Side-chain changes in a minibinder against SsgA

The target is the sporulation and cell division protein SsgA.

Target sequence: MYVTLEVSTGAQLLTPGGSRPIPVTLRYTSSDPLAVHLGFPSHVTLDGKAATWAFARELLTEGLVRATGAGSVCVRPEGSFHTVVELSAPQGMARLRFATEVLRRFLTRAHSVVAPGEEAVDVELDHDLMALFGDRT

Starting binder sequence: NNFNWRQPPARDGKKSPAYIEILIQYLLKNLKEEYGENGSEEIKEKIKKVEELFREYLRKWWEEKFKESDEVLHEIKDVFMEIFDLIANQ

Modelled complex:
């Protein structure tokens, strides 16, 4: 029923003092069709536990060609061959540089699983938006 | 600095801020695809208003002004409801 795509790749964690490679897992599943997930192994996180960061699939798609996002996730091209994903929280941010071709191939596969526009088959999403805002009045 | 690689959790039984962000982005994309060129001028204007409010919501949330971000989120909901009413009354 559900299809899950998972790609293990490397990214460069960019810091003021330079960059270092870290392993990152790219994940997409048809049961959560709006989102992509970046998985980080336990040895790269502050608390020593594996973590996942989710954001809009189509934010990543647009971010391959132009800077996009103004909140907790921003994505932008960097030259012809790299894409930077910035993850933000109150305490700071992380900047991850990926090879654009890796992200493009992952997105091509994700779009084959659930094409853009096919993430929801009816208007139930409008009702889910209202429920998710937590306010019926 | 050492960044905590974990998104903020859901609060008070509500969806997480990350999921709310994803859902708003999805709705905006779909509305722009369906009505961005071919909708009434009123619908197009309200889509642009949602985009403006979405940027404000993210700014407030990033600044940790969560009460203010919640107020903007209510305004976003109101504008979405206006768009849906316009569509229903076509």
């Amino acid at each position: 029923m559900y299809v899950t795509l998972e790609v293990s790749t490397g990214a460069q964690l960019l810091t003021p003092g330079g960059s270092r490679p870290i392993p990152v897992t790219l994940r997409y599943t048809s049961s959560d069709p709006l989102a992509v997930h970046l998985g980080f192994p336990s040895h790269v996180t502050l608390d020593g536990k594996a973590a996942t960061w989710a954001f809009a699939r189509e934010l990543l798609t647009e971010g391959l060609v132009r800077a996009t996002g103004a909140g907790s996730v921003c994505v932008r091209p960097e030259g012809s061959f790299h894409t930077v994903v910035e993850l933000s929280a109150p305490q700071g941010m992380a900047r991850l540089r990926f090879a654009t071709e890796v992200l493009r191939r992952f997105l091509t596969r994700a779009h084959s699983v659930v094409a853009p526009g096919e993430e929801a088959v009816d208007v139930e999403l409008d009702h889910d938006l209202m429920a998710l805002f937590g306010d019926r009045t | 600095n050492n960044f905590n690689w974990r998104q903020p959790p859901a609060r008070d039984g509500k969806k997480s801020p990350a999921y709310i962000e994803i859902l708003i982005q999805y709705l905006l994309k779909n509305l722009k695809e369906e009505y961005g060129e071919n909708g009434s001028e009123e619908i197009k204007e309200k889509i642009k208003k949602v985009e403006e409010l979405f940027r404000e919501y993210l700014r407030k949330w990033w600044e940790e002004k969560f009460k203010e971000s919640d107020e903007v989120l209510h305004e976003i909901k109101d504008v979405f409801m206006e768009i849906f009413d316009l569509i229903a009354n076509q």

All structures and outcomes here are computed predictions about the binding interface, not measurements.

The first design makes Y19I and E21H in the binder's first helix, where Y19 rests against target L132 and E21 hydrogen-bonds to target S72. The pair is predicted to be very harmful, and the starting binder remains the current lead. No reliable pose emerges, and neither change can be blamed alone.

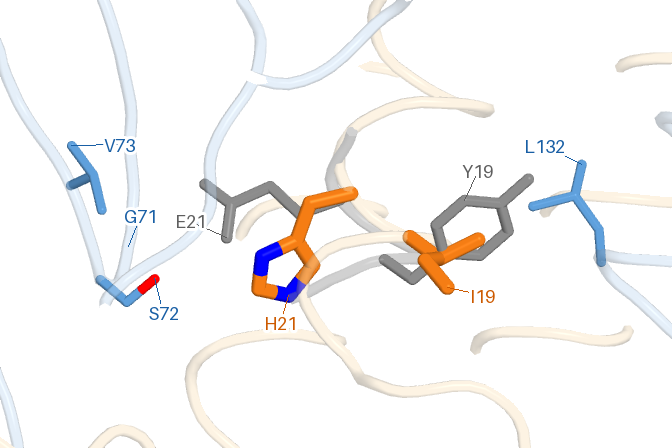
Y19I and E21H near target S72 and L132, with old side chains gray, new ones orange and target residues blue. Throughout, dashed lines are the polar contacts of just the one model drawn; the text goes by what most predictions agree on, which may be fewer bonds.

F3D alters the binder's N-terminal loop, where F3 lies among target W53, L87, M93 and their neighbors. It is predicted to be harmless but brings no gain and is not kept. D3 touches target L46 and sits near the like charge of D47. The contacts do not explain why losing so much packing is tolerated.

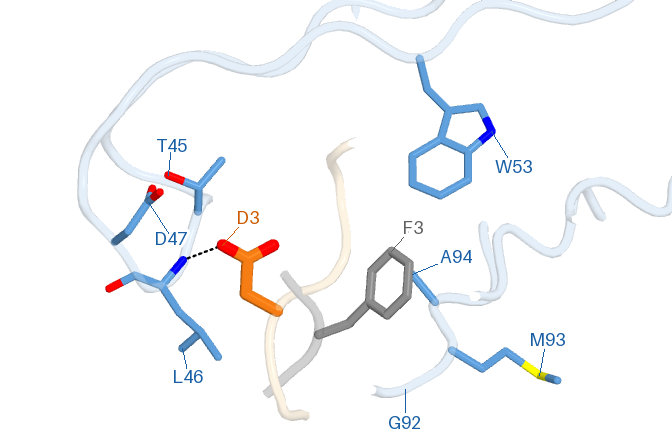
F3D with target L46, D47, W53 and M93.

R6V and E21V come together, replacing an arginine that forms a salt bridge with target D47 and the glutamate bonded to target S72. The predicted harm is large. The binder has no dependable placement, and either lost polar contact could be responsible.

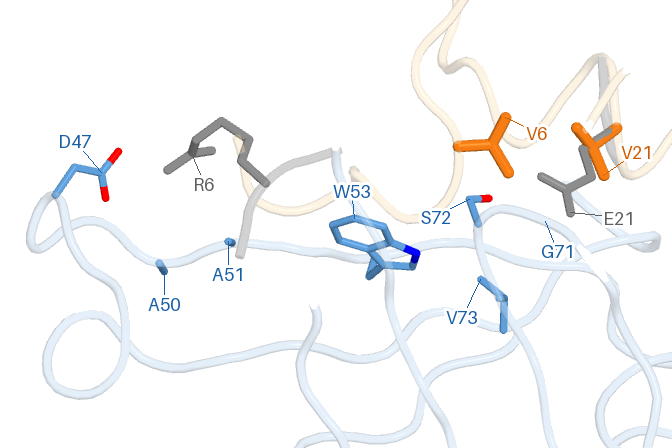
R6V and E21V, overlaid on the earlier pose, near target D47 and S72.

E21Y changes only the partner of target S72. It is predicted to be harmful, again leaving the pose uncertain. A bulky ring probably cannot reproduce the glutamate's hydrogen bonding.

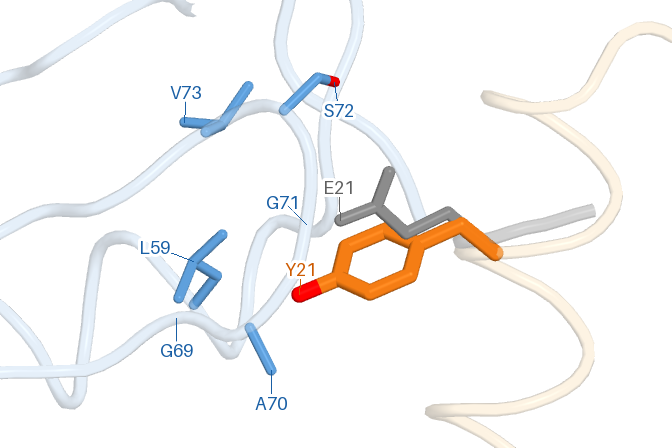
E21Y beside target G71, S72 and V73.

The next design pairs F3S with Q7I. Both old residues touch target W53, and Q7 also hydrogen-bonds to the backbone of target A54. The combination is predicted to be harmful. The pose shifts, with S3 grazing target L46 and I7 settling against target I22, F40 and T45, while binder W5 loses its packing there. The new hydrophobic side chain may compete with W5 for that patch.

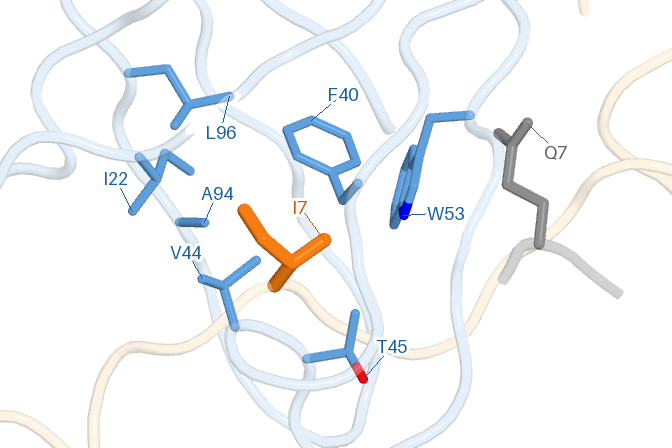
Q7I near target I22, F40 and T45, with the old binder overlaid on the new pose.

E21Q accompanies W62T, which replaces a second-helix tryptophan lying against target G71, S88 and M93. Together they are predicted to be very harmful. No trustworthy pose remains to show whether the fault lies in removing the ring or neutralizing the partner of target S72.

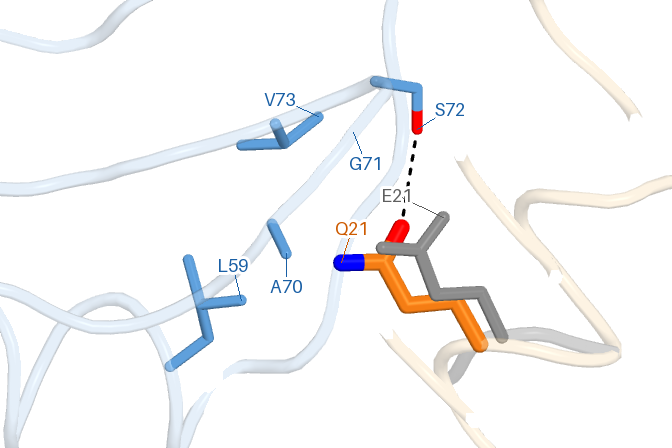
E21Q near target G71, S72 and V73.

L73K puts a charge on the third helix, where L73 contacts target F133. The prediction is neutral, so the current lead stays. K73 only brushes target L132 and F133, suggesting that this position is peripheral.

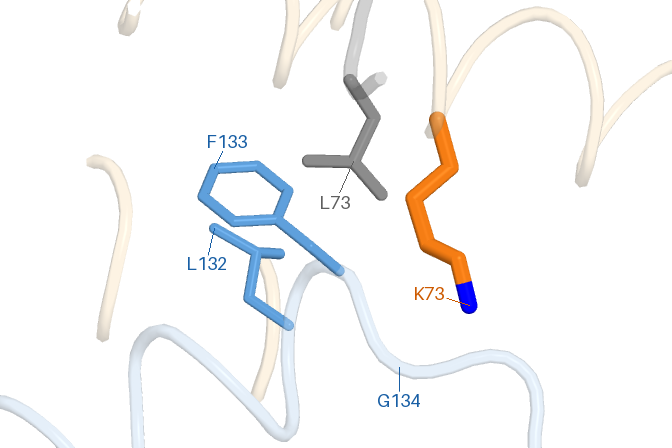
L73K beside target L132 and F133.

L58V and W62L shrink two second-helix residues, the first touching target A70 and G71, the second G71, S88 and M93. The pair is predicted to be very helpful and becomes the current lead. V58 keeps target G71, L62 meets target S88 and A89, and binder F54 reaches target A70. Smaller hydrophobic side chains may seat the helix better against these small residues, though neither change is tested alone.

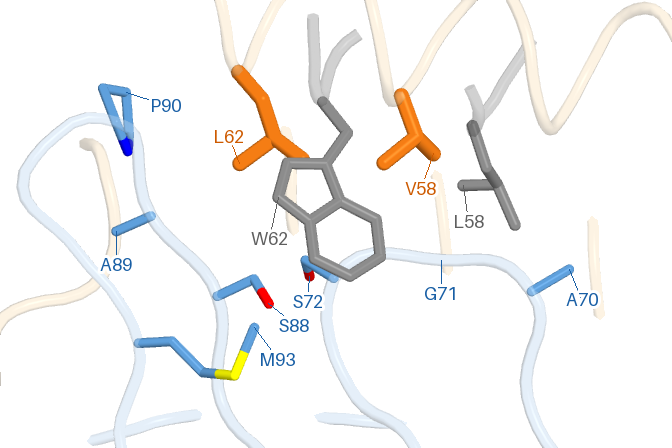
L58V and W62L with target A70, G71, S88 and A89.

F3V and F84I follow on this background, where F3 touches target A94 and F84 touches target F133. They are predicted to be harmless and are not carried forward. V3 contacts target F40 and bonds backbone to backbone with V44, while I84 meets target L125. The new hydrophobic contacts plausibly offset the old.

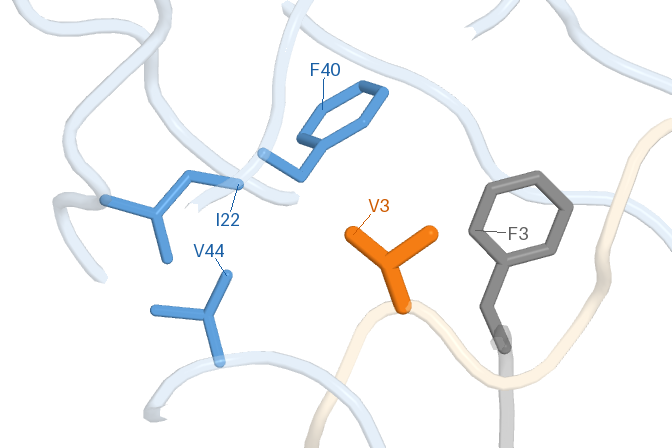
F3V near target I22, F40 and V44, with the old binder overlaid on the new pose.

K15R exchanges a loop lysine that forms a salt bridge with target D128. No real difference is predicted, and lysine stays. Arginine makes the same bridge, so either positive side chain seems to serve.

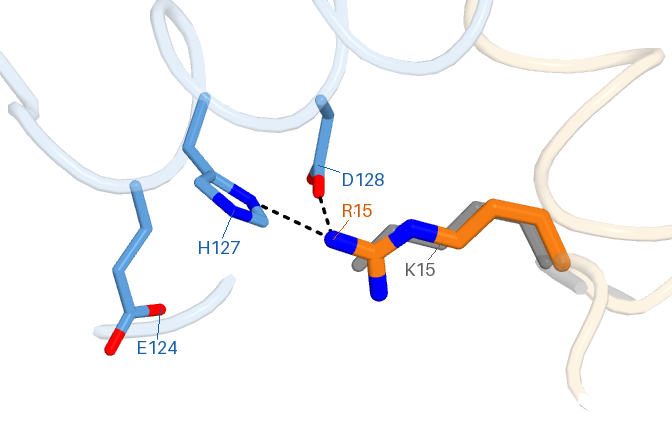
K15R near target E124, H127 and D128.

E21S shortens the glutamate, which in the current lead hydrogen-bonds to both the side chain and backbone of target S72. This single change is predicted to be very harmful. S21 holds no lasting contact with the target. With tyrosine also unfavorable, the site appears to need glutamate's particular reach and hydrogen-bond acceptors.

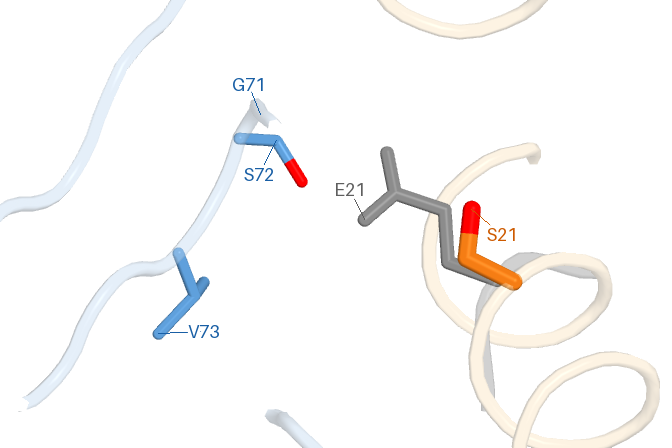
E21S beside target G71, S72 and V73.

Y19K replaces a tyrosine that now only skims target D32. It is predicted to be helpful and joins the current lead. K19 forms salt bridges with target D32 and D128, and binder N2 gains a backbone bond to target V44. A flexible, positive side chain likely suits the space between these aspartates better than a loosely placed ring.

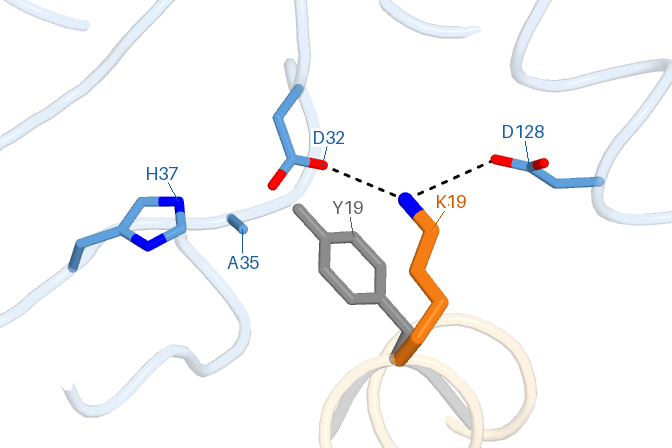
Y19K with target D32 and D128.

Q7V removes the glutamine that lies against target W53 and bonds to the backbone of A54. The change is predicted to be harmful. V7 moves to target F40 and T45, the pose shifts, and binder N2 and F3 lose contacts in that area. Isoleucine behaves similarly, suggesting that glutamine's polar tip holds the loop in register.

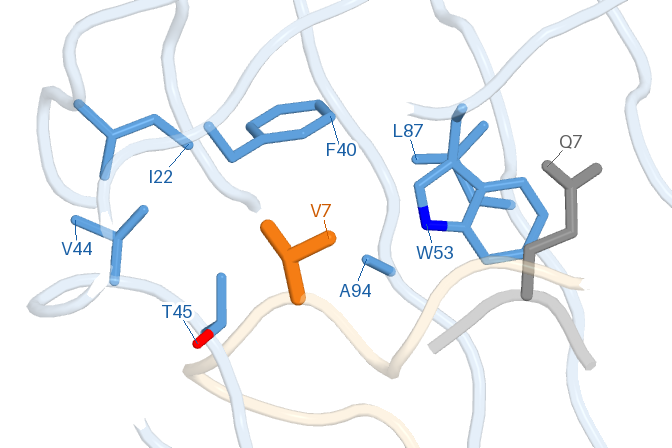
Q7V near target F40, T45 and W53, with the old binder overlaid on the new pose.

W61L trims a second-helix tryptophan resting on target S72. Predicted to be helpful, it enters the current lead. L61 makes only glancing contact with target P90, but binder W5 gains target A89 and binder I22 gains target A35. The benefit may be indirect, with reduced bulk letting other residues settle.

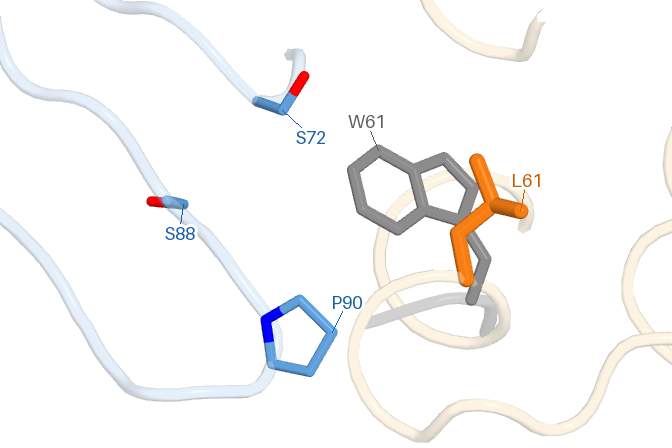
W61L near target S72, S88 and P90.

H74E changes a third-helix histidine in light contact with target R136. It is predicted to be harmless, without displacing the current lead. E74 forms a salt bridge and a backbone hydrogen bond with that arginine, which may be too mobile, so near the chain's end, to repay the pairing.

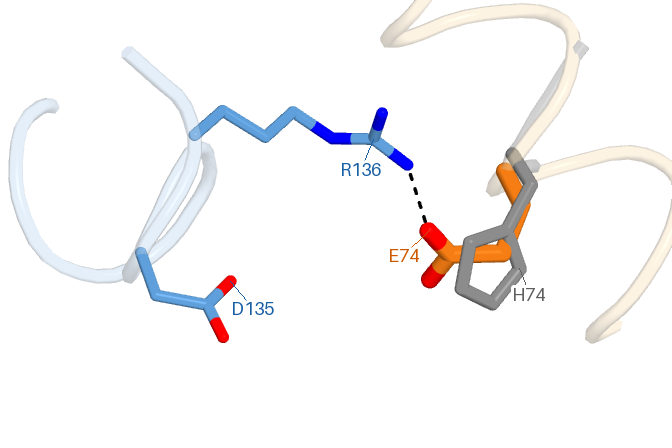
H74E beside target D135 and R136.

F3M comes with L23H. By now F3 nestles against target I22, F40, V44 and A51, and L23 touches target D128. The design is predicted to be harmful. M3 keeps the backbone bonds but packs only against target F40, H23 still touches target D128, and binder N2 and W5 lose contacts. Since position 3 tolerates other changes in earlier backgrounds, the polar histidine may contribute, but the effects cannot be separated.

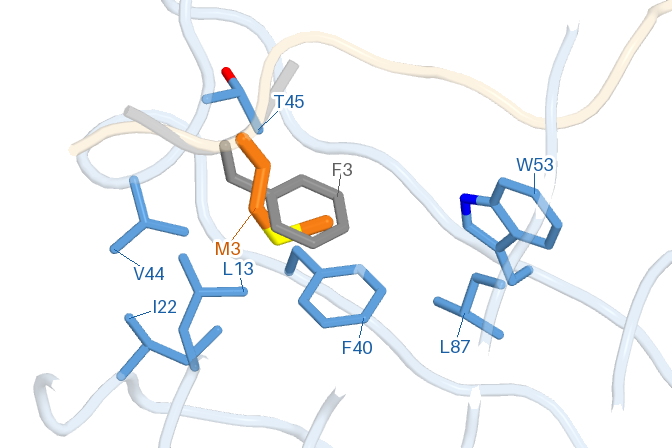
F3M among target I22, F40 and V44.

N2K replaces a residue whose backbone bonds to that of target V44. The predicted effect is neutral, and the change is left out. K2 instead bonds to the backbone of target H43 and lies along T45 and L46, apparently an even trade.

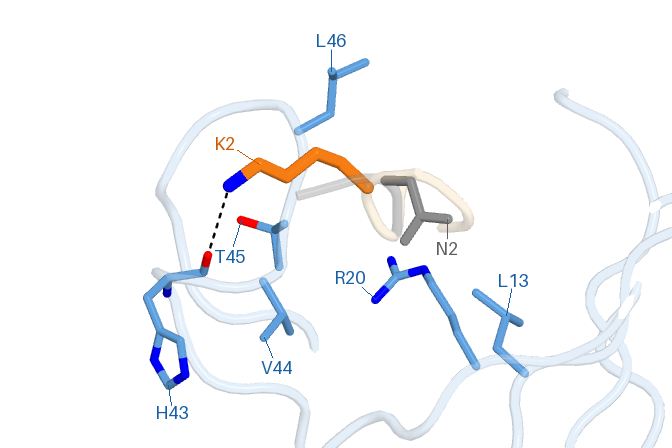
N2K near target H43, V44, T45 and L46.

L27R and M81S make two hydrophobic positions polar. Both old residues contact target F133, and L27 also meets target L129. The pair is predicted to be harmless and is not adopted. S81 has no persistent contact, but R27 lies against target L125 and L129, probably through its carbon chain, and binder L73 picks up target F133, which may compensate.

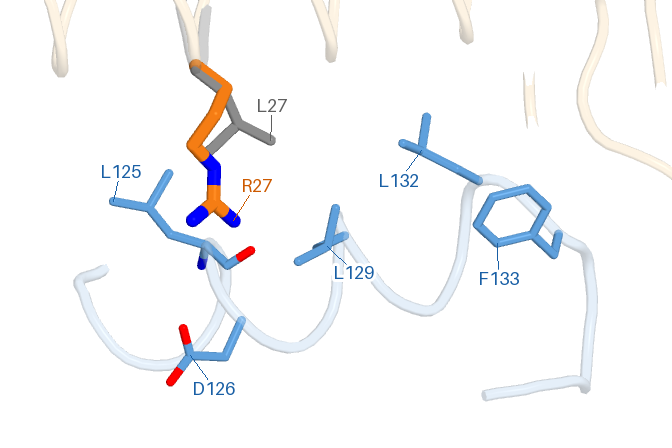
L27R with target L125, L129 and F133.

The best design overall carries Y19K, L58V, W61L and W62L. It is predicted to be far better than the start, and its interface is modelled with confidence.

Final binder sequence: NNFNWRQPPARDGKKSPAKIEILIQYLLKNLKEEYGENGSEEIKEKIKKVEELFREYVRKLLEEKFKESDEVLHEIKDVFMEIFDLIANQ

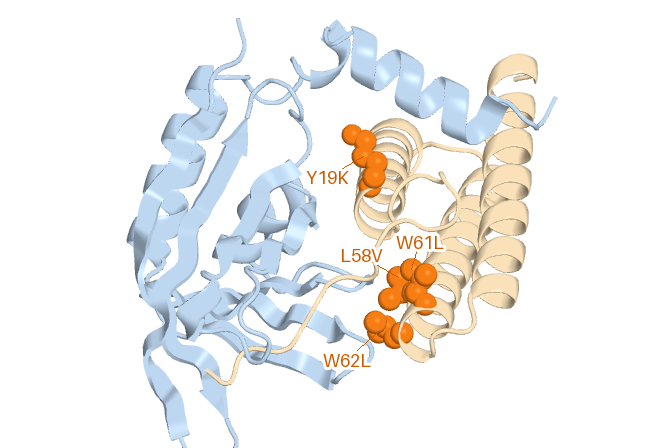
The whole final complex, with the target pale blue, the binder pale orange and side chains that differ from the start as orange spheres.

The predictions favor a binder with well-placed polar anchors: glutamate at 21 for target S72, glutamine at 7 for the backbone of target A54, lysine at 19 between target D32 and D128, and lysine or arginine at 15. On the second helix they favor modest aliphatic side chains, V58, L61 and L62, facing the target's G71–S72 loop and S88–P90 stretch.

Hydrophobic packing completes the modelled interface. Binder F3 sits by target F40, binder W5 by target L13 and M93, binder I22 and Y26 by target L34, and the third helix around target F133. Position 3 and several residues around target F133 tolerate substitution, and an added salt bridge to target R136 brings no predicted gain. The changes to avoid are replacing binder E21, putting a branched hydrophobic residue at 7, and restoring the bulkier second helix. Binder R6 and L23 are safest left alone, although the evidence for both comes only from paired changes.